User: Which surface of the ribonuclease P protein component from an unclassified Oleiphilus does this nanobody cover?

Target: MTETSDKTFPKSIRLLNAKDYSEVFSSVDIKISTQFFLCLARKRHDTNPRLGIIVAKKNVRLAVNRNRVKRLLRESFRHHKQDIPSYDIVLLAKHSSNQAEAEKISKELQYVWRKLKQKAKS

Starting nanobody: QVQLQESGGGLVQAGGSLRLSCVASGRTSDTSIEVWFRQAPGKERKFVAAILGDFGFYAESVKGRFTISRDNAKNTVHLQMNSLKPEDTAVYYCHSDDFEYGESYWGKGTQVTVSS

This is the structural model for those sequences.
Amino acid sequence: MTETSDKTFPKSIRLLNAKDYSEVFSSVDIKISTQFFLCLARKRHDTNPRLGIIVAKKNVRLAVNRNRVKRLLRESFRHHKQDIPSYDIVLLAKHSSNQAEAEKISKELQYVWRKLKQKAKS
Amino acid sequence: QVQLQESGGGLVQAGGSLRLSCVASGRTSDTSIEVWFRQAPGKERKFVAAILGDFGFYAESVKGRFTISRDNAKNTVHLQMNSLKPEDTAVYYCHSDDFEYGESYWGKGTQVTVSS
């Protein structure tokens, strides 16, 4: 019995529409750039973080690779949610993530979450 | 170092169209976000549209009327503004985040005036 990603990534923890994304873009509080990702975050007044994922065809050409990167992002976010501060978070996958190994992506995502927590304490 | 130049503003009657351009000169980044903001007199600067990768994002007030696009060969971002209304009157600013260098760049703005 294999779970699908839809049940592990509910509406309450994701950016749902263009308006949600545009509000982050209109007022970015934290910006973190790594080898594989750009993280743009805007502080929330709620108790849980939310994640929006952008994997552009320009950066990751093959659909199978885009879906793989999206899955790894959702899994990392869900696993670390208790340690992620209450922000609306947009993660953009850079071109370099296209064929990166899952372990390297996962380690870098852990770094992103830790860095976000550090910057949020200010 | 990135420098931004907006153009295409002007005076137009309601219902008309304008096409704004934002030309970036200097080094090109593989990943960046370009955003159009606008500021009406005495009001805060407000989000209009953004382009990130292949995706355009729009404020609700302009959705369906405005289209953002990018010409990577010319390092240019365009904002096609159709069905213009007097409430679209503002100075329009181009903004680019170059996250490889950690800097934000703003243009000087271009005036758009829509008369009734």

Reply: It covers a target helix bearing Ala18, Tyr21, Ser22, Phe25 and Ser26, and strands bearing Leu38, Ile54 and Leu92. Target lysines, including Lys31, Lys58 and Lys94, border this largely nonpolar patch. Every structure and binding change here is computed, not measured. Numbering is sequential along each chain, with no antibody scheme, and all replacements are in the binder.

User: What do p.Thr31Leu, p.Phe57Val and p.Ser104Glu do together?

Reply: Thr31 in CDR1 rests against target Lys94, Phe57 in CDR2 covers target Ala18, Tyr21, Phe25 and Ile54, and Ser104 in CDR3 grazes target Lys31. The set gives a predicted loss, so the start remains the working design. No reliable placement emerges, leaving no contacts to explain the result.

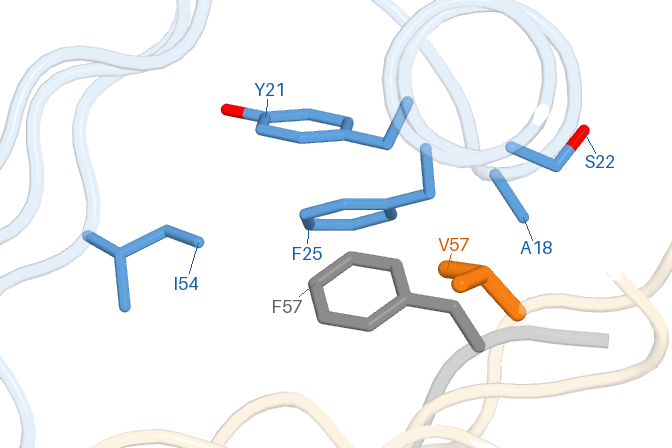
Binder p.Phe57Val, old side chain gray and new orange, with target Ala18, Tyr21, Phe25 and Ile54 in blue. Only one of the repeated predictions is pictured each time, with dashes for its possible hydrogen bonds; the description keeps to bonds found in a majority of the models.

User: What about p.Asp54Met?

Reply: Asp54 in CDR2 hydrogen-bonds to the backbone of target Lys57 and Lys58. Computed binding goes down, and aspartate stays. The new arrangement is uncertain, but methionine probably cannot replace those polar bonds.

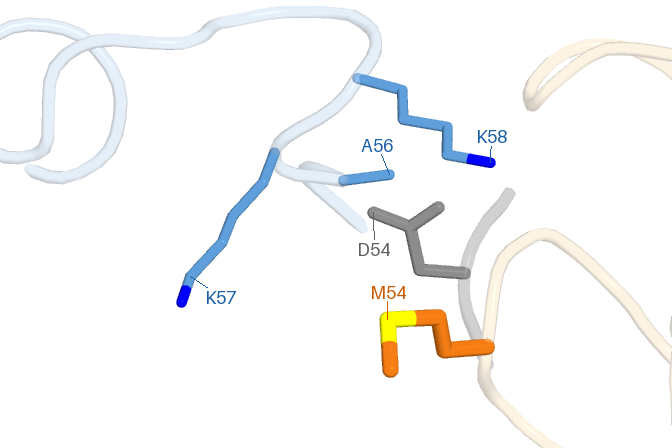
Binder p.Asp54Met with target Ala56, Lys57 and Lys58.

User: And p.Asp54Glu?

Reply: Starting from the same two backbone bonds, this leaves predicted binding about level and is not adopted. Glu54 keeps the bond to target Lys57 and lies against both it and target Ala56. The longer acid may trade one hydrogen bond for extra packing.

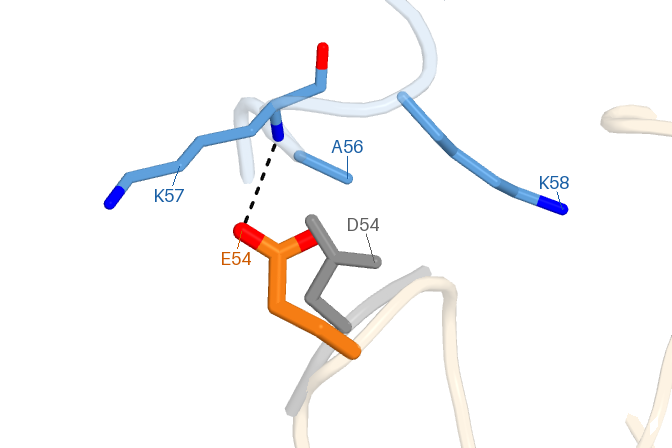
Binder p.Asp54Glu beside target Ala56, Lys57 and Lys58.

User: How do p.Thr31Ser, p.Phe57Trp and p.Phe99Tyr fare?

Reply: Thr31 meets target Lys94, and Phe57 the target helix. Phe99 in CDR3 touches target Leu38 and Lys94, while its backbone bonds to target Ser33. The combination is expected to hurt and is dropped. The binder cannot be placed with confidence; the larger rings may fit poorly, but no replacement is isolated.

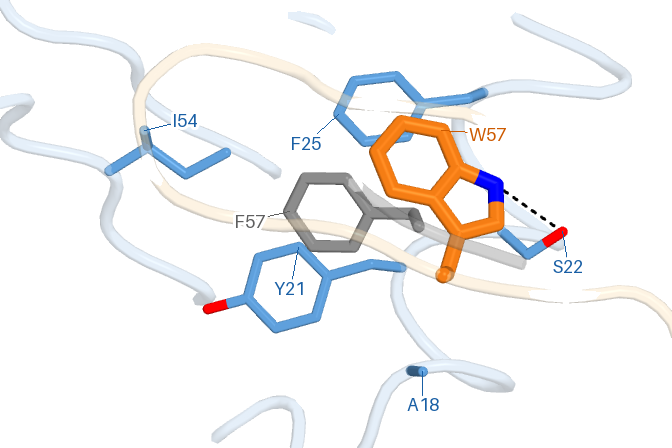
Binder p.Phe57Trp with target Ala18, Tyr21, Phe25 and Ile54.

User: What does p.Phe57Tyr do alone?

Reply: It adds a hydroxyl to the ring lying on target Ala18, Tyr21, Phe25 and Ile54. The result is a predicted loss, so phenylalanine stays. With no dependable structure, it is only a guess that the hydroxyl is awkward in this version of the interface.

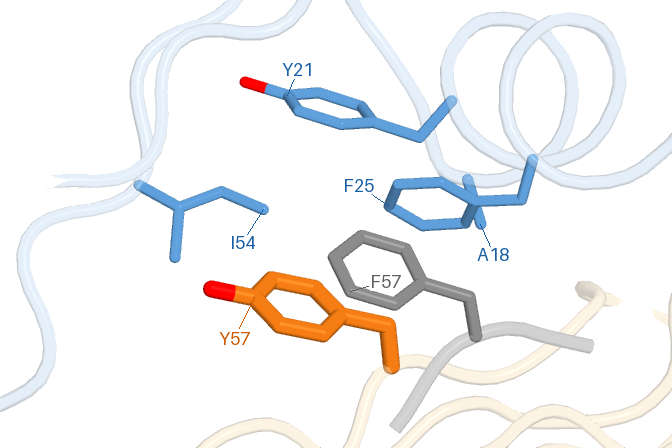
Binder p.Phe57Tyr among target Ala18, Tyr21, Phe25 and Ile54.

User: And p.Gly102Lys?

Reply: Gly102 in CDR3 just brushes target Lys31. Computed binding hardly moves, and the working design stands. Lys102 finds no lasting partner, perhaps because it faces solvent, and binder Leu52 loses contact with target Ile54.

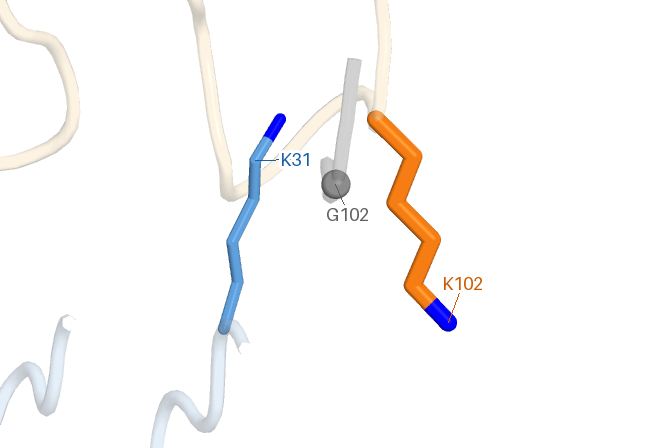
Binder p.Gly102Lys with target Lys31.

User: What happens with p.Gly53Val?

Reply: Gly53 in CDR2 scarcely reaches target Ala56. This is a predicted gain, and Val53 enters the working design. It presses against target Lys58 and Leu92, although binder Leu52 and Phe57 both leave target Ile54. Valine probably fills space that glycine leaves empty, burying nonpolar surface.

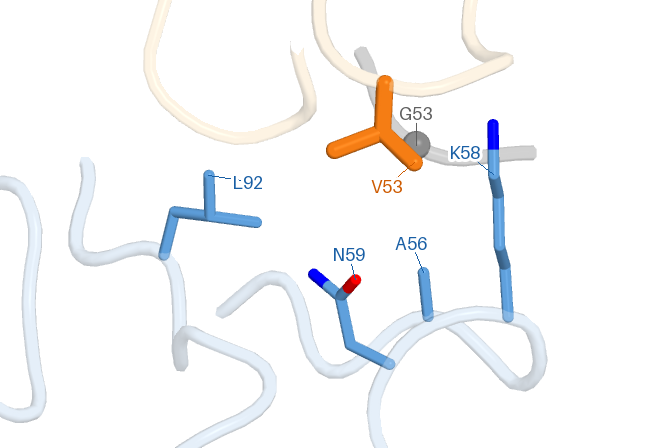
Binder p.Gly53Val with target Ala56, Lys58, Asn59 and Leu92.

User: How about p.Ile33Leu?

Reply: Ile33 in CDR1 sits on target Phe25. Computed binding goes up, and the replacement is carried forward. Leu33 touches the same ring, so the contacts do not explain the gain, though its different branching may fit more comfortably.

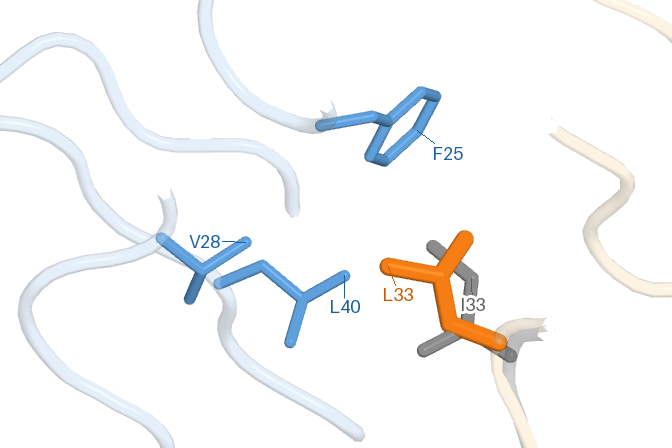
Binder p.Ile33Leu with target Phe25, Val28 and Leu40.

User: What of p.Asp54Trp, p.Phe99Asn and p.Glu100Leu?

Reply: Asp54 now only skims target Lys58, Phe99 lies on target Lys31, Leu38 and Leu40, and Glu100 has no regular partner. The design is expected to hurt binding and is set aside. Trp54 leans on target Lys58, Asn99 makes only faint contacts, and Leu100 stays unengaged. Binder Asp98 gains a backbone bond to target Lys31, while binder Thr31 leaves target Lys94. Losing the ring over the two leucines is a plausible cause, though not tested alone.

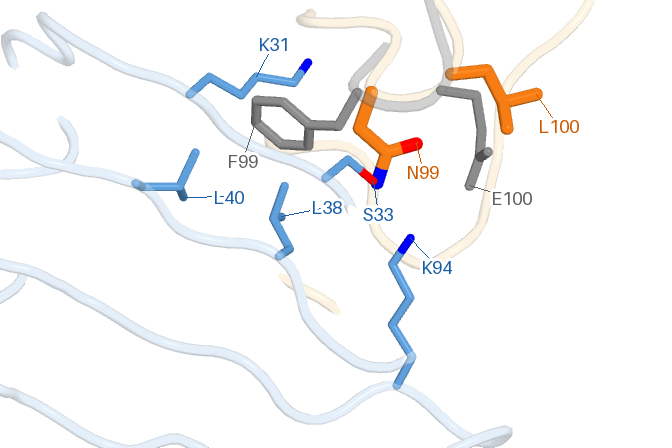
Binder p.Phe99Asn and p.Glu100Leu with target Lys31, Leu38 and Leu40.

User: And p.Val53Ile, p.Asp97Glu and p.Ser104Val?

Reply: Val53 contacts target Lys58 and Leu92, Asp97 in CDR3 forms a salt bridge with target Lys31, and Ser104 has no stable contact. The predicted loss is large, and none is kept. Yet Ile53 adds target Ala56, Glu97 retains the bridge, Val104 grazes target Lys31, and binder Phe57 regains target Ile54. These contacts do not account for the loss; crowding by the larger side chains is one possibility.

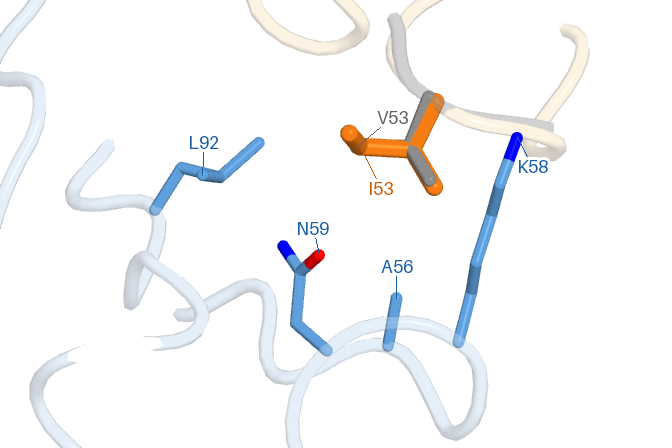
Binder p.Val53Ile with target Ala56, Lys58, Asn59 and Leu92.

User: What comes of p.Phe57Tyr, p.Tyr58Phe and p.Asp97Ser?

Reply: Phe57 now covers target Tyr21, Ser22 and Phe25, Tyr58 brushes target Ser22, and Asp97 pairs with target Lys31. Predicted binding is essentially unchanged, so the working design stays. Tyr57 adds target Ala18, Phe58 still brushes target Ser22, Ser97 gives up the bridge, and binder Thr31 loses target Lys94. Gains and losses may cancel.

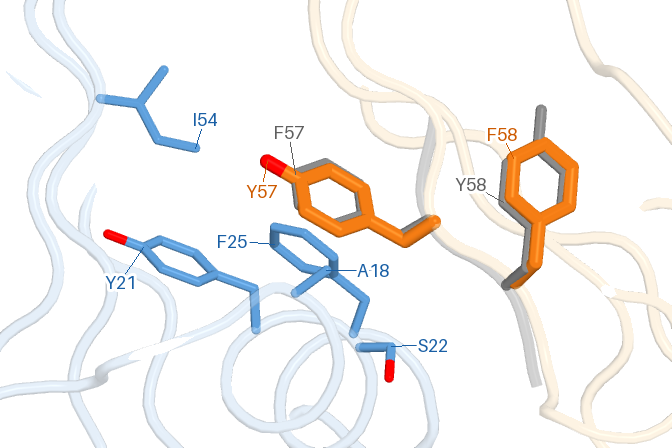
Binder p.Phe57Tyr and p.Tyr58Phe with target Ala18, Tyr21, Ser22 and Phe25.

User: What does p.Thr31Leu do by itself?

Reply: Thr31 rests on target Lys94 alone. The replacement is expected to help and joins the working design. Leu31 keeps that contact and reaches target Leu38 and Leu92, probably because a longer, nonpolar side chain suits these strands. Its earlier appearance in a losing trio shows how a combination can hide a useful change.

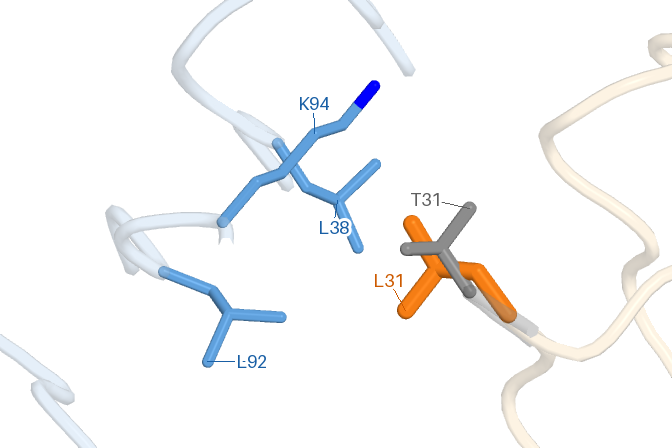
Binder p.Thr31Leu with target Leu38, Leu92 and Lys94.

User: And p.Asp97Gln?

Reply: Asp97 holds the salt bridge to target Lys31. Computed binding goes down, so aspartate remains. Gln97 hydrogen-bonds to the same lysine, but a neutral amide probably attracts it less than a carboxylate does in this setting.

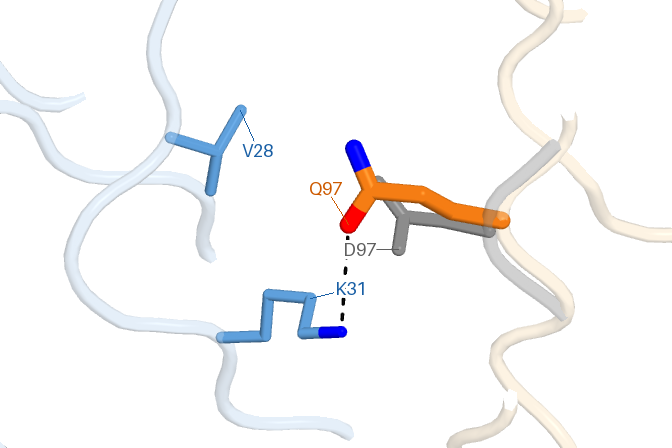
Binder p.Asp97Gln with target Val28 and Lys31.

User: How do p.Leu33Arg, p.Val53Ala and p.Ser104Pro compare?

Reply: Leu33 lies on target Phe25, Val53 on target Leu92, and Ser104 lightly touches target Lys31. Computed binding goes down sharply, and the design is discarded. It has no trustworthy bound structure. A charge on the nonpolar patch, reduced packing at position 53 or a proline-constrained loop could each contribute.

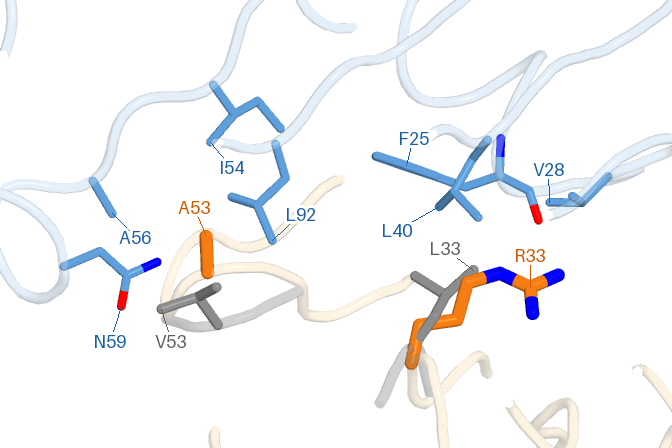
Binder p.Leu33Arg and p.Val53Ala, laid onto the earlier design's pose, with target Phe25, Leu40 and Leu92.

User: What about p.Leu52Phe, p.Phe57Trp and p.Phe99Ile?

Reply: Leu52 in CDR2 spans target Phe25 and Leu92, Phe57 covers the target helix, and Phe99 meets target Lys31, Leu38 and Leu40. This brings a large predicted loss and is not retained. The binder's position is unresolved. All three stay hydrophobic, which suggests that shape matters too.

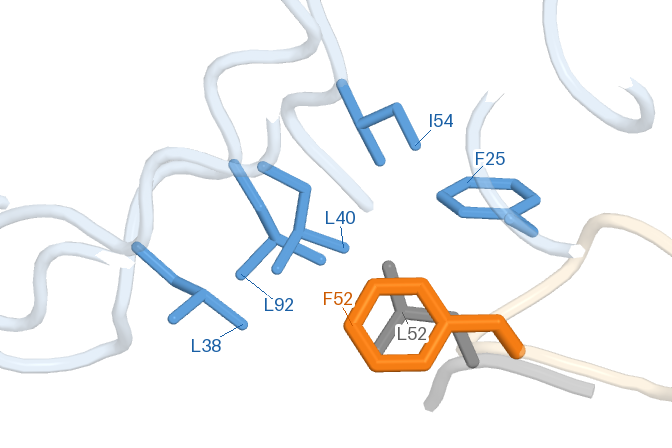
Binder p.Leu52Phe with target Phe25, Leu38 and Leu92.

User: What does p.Phe57Tyr do in the present working design?

Reply: Phe57 touches target Tyr21, Ser22 and Phe25. The prediction is about even, and tyrosine is not adopted. Tyr57 keeps those partners and adds target Ala18. Since the same replacement is expected to hurt the starting design, the intervening changes may make room for its hydroxyl.

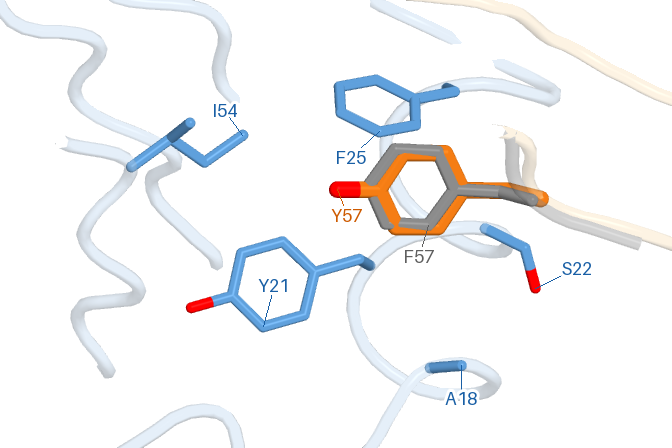
Binder p.Phe57Tyr with target Ala18, Tyr21, Ser22 and Phe25.

User: And p.Phe57Val, p.Gly102Glu and p.Glu103Gly?

Reply: Phe57 has those same three helix partners, while Gly102 and Glu103 in CDR3 make no persistent contact. Together the replacements give a predicted gain, and all are kept. Val57 touches target Ala18, Ser22 and Phe25, and binder Phe55 leaves target Ala56 for target Tyr21 and Phe25. Valine may let that nearby ring settle on the helix. Glu102 and Gly103 remain unengaged but could act through loop shape or charge, so credit belongs to the set.

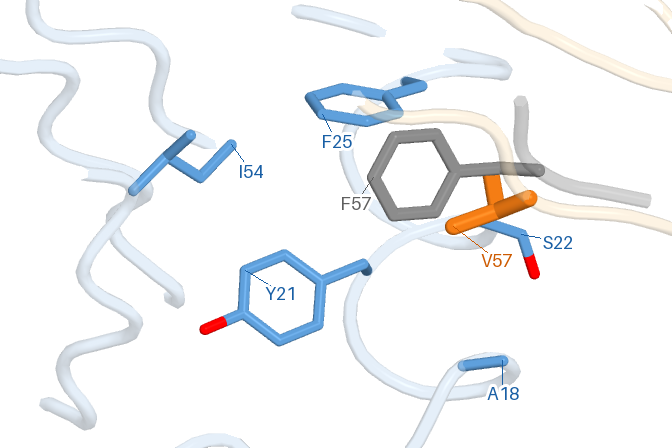
Binder p.Phe57Val with target Ala18, Tyr21, Ser22 and Phe25.

User: What do p.Ser32Arg, p.Asp97Gln and p.Ser104Glu do?

Reply: Ser32 in CDR1 and Ser104 lack firm contacts, and Asp97 bridges to target Lys31. Computed binding stays much the same, and the working design is retained. Arg32 finds no steady partner, Gln97 skims target Val28 and Lys31, and Glu104 grazes that lysine. The new acid might offset the missing bridge, but the contacts do not establish this.

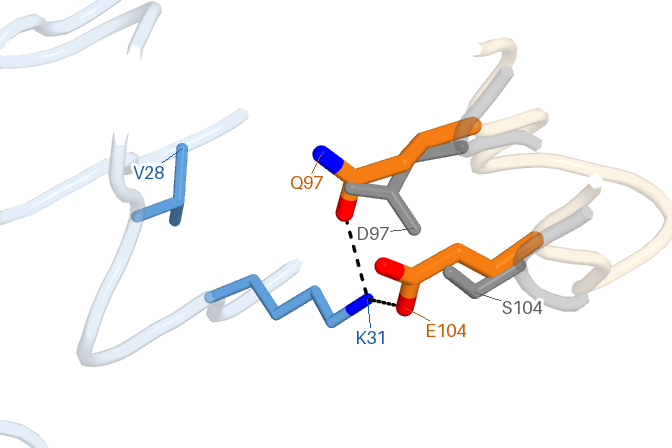
Binder p.Asp97Gln and p.Ser104Glu with target Val28 and Lys31.

User: Which design is best overall, and what does this target want?

Reply: The best carries p.Thr31Leu, p.Ile33Leu, p.Gly53Val, p.Phe57Val, p.Gly102Glu and p.Glu103Gly. It shows a large predicted gain over the start, with a confidently modelled interface.

Its sequence: QVQLQESGGGLVQAGGSLRLSCVASGRTSDLSLEVWFRQAPGKERKFVAAILVDFGVYAESVKGRFTISRDNAKNTVHLQMNSLKPEDTAVYYCHSDDFEYEGSYWGKGTQVTVSS

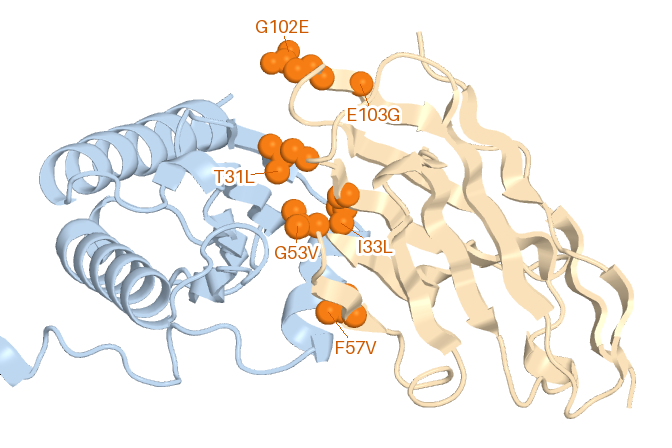
The whole final complex, target pale blue and binder pale orange, with side chains that differ from the start as orange spheres.

The predictions favor a closely fitted nonpolar surface over target Phe25, Leu38, Leu40 and Leu92. Aliphatic side chains suit binder positions 31, 33 and 53, where leucine, leucine and valine each give a predicted gain alone. Binder Leu52 links the target's helix and strands, and binder Phe99 lays a ring over target Leu38 and Leu40. Binder Phe55 and Val57 share the target helix with framework residues Phe37, Phe47 and Ala50.

At the lysine-rich rim, the predictions favor binder Asp97 opposite target Lys31, although some combinations lose that bridge without a net cost. At binder position 54, either acid fares better than methionine in the starting design.

They argue against combinations that put charge against target Phe25, place tryptophan at binder position 57 or remove the ring at binder position 99, though none of these is isolated. Extra bulk or extra contacts do not ensure a predicted gain, so each replacement needs judging alongside its neighbours.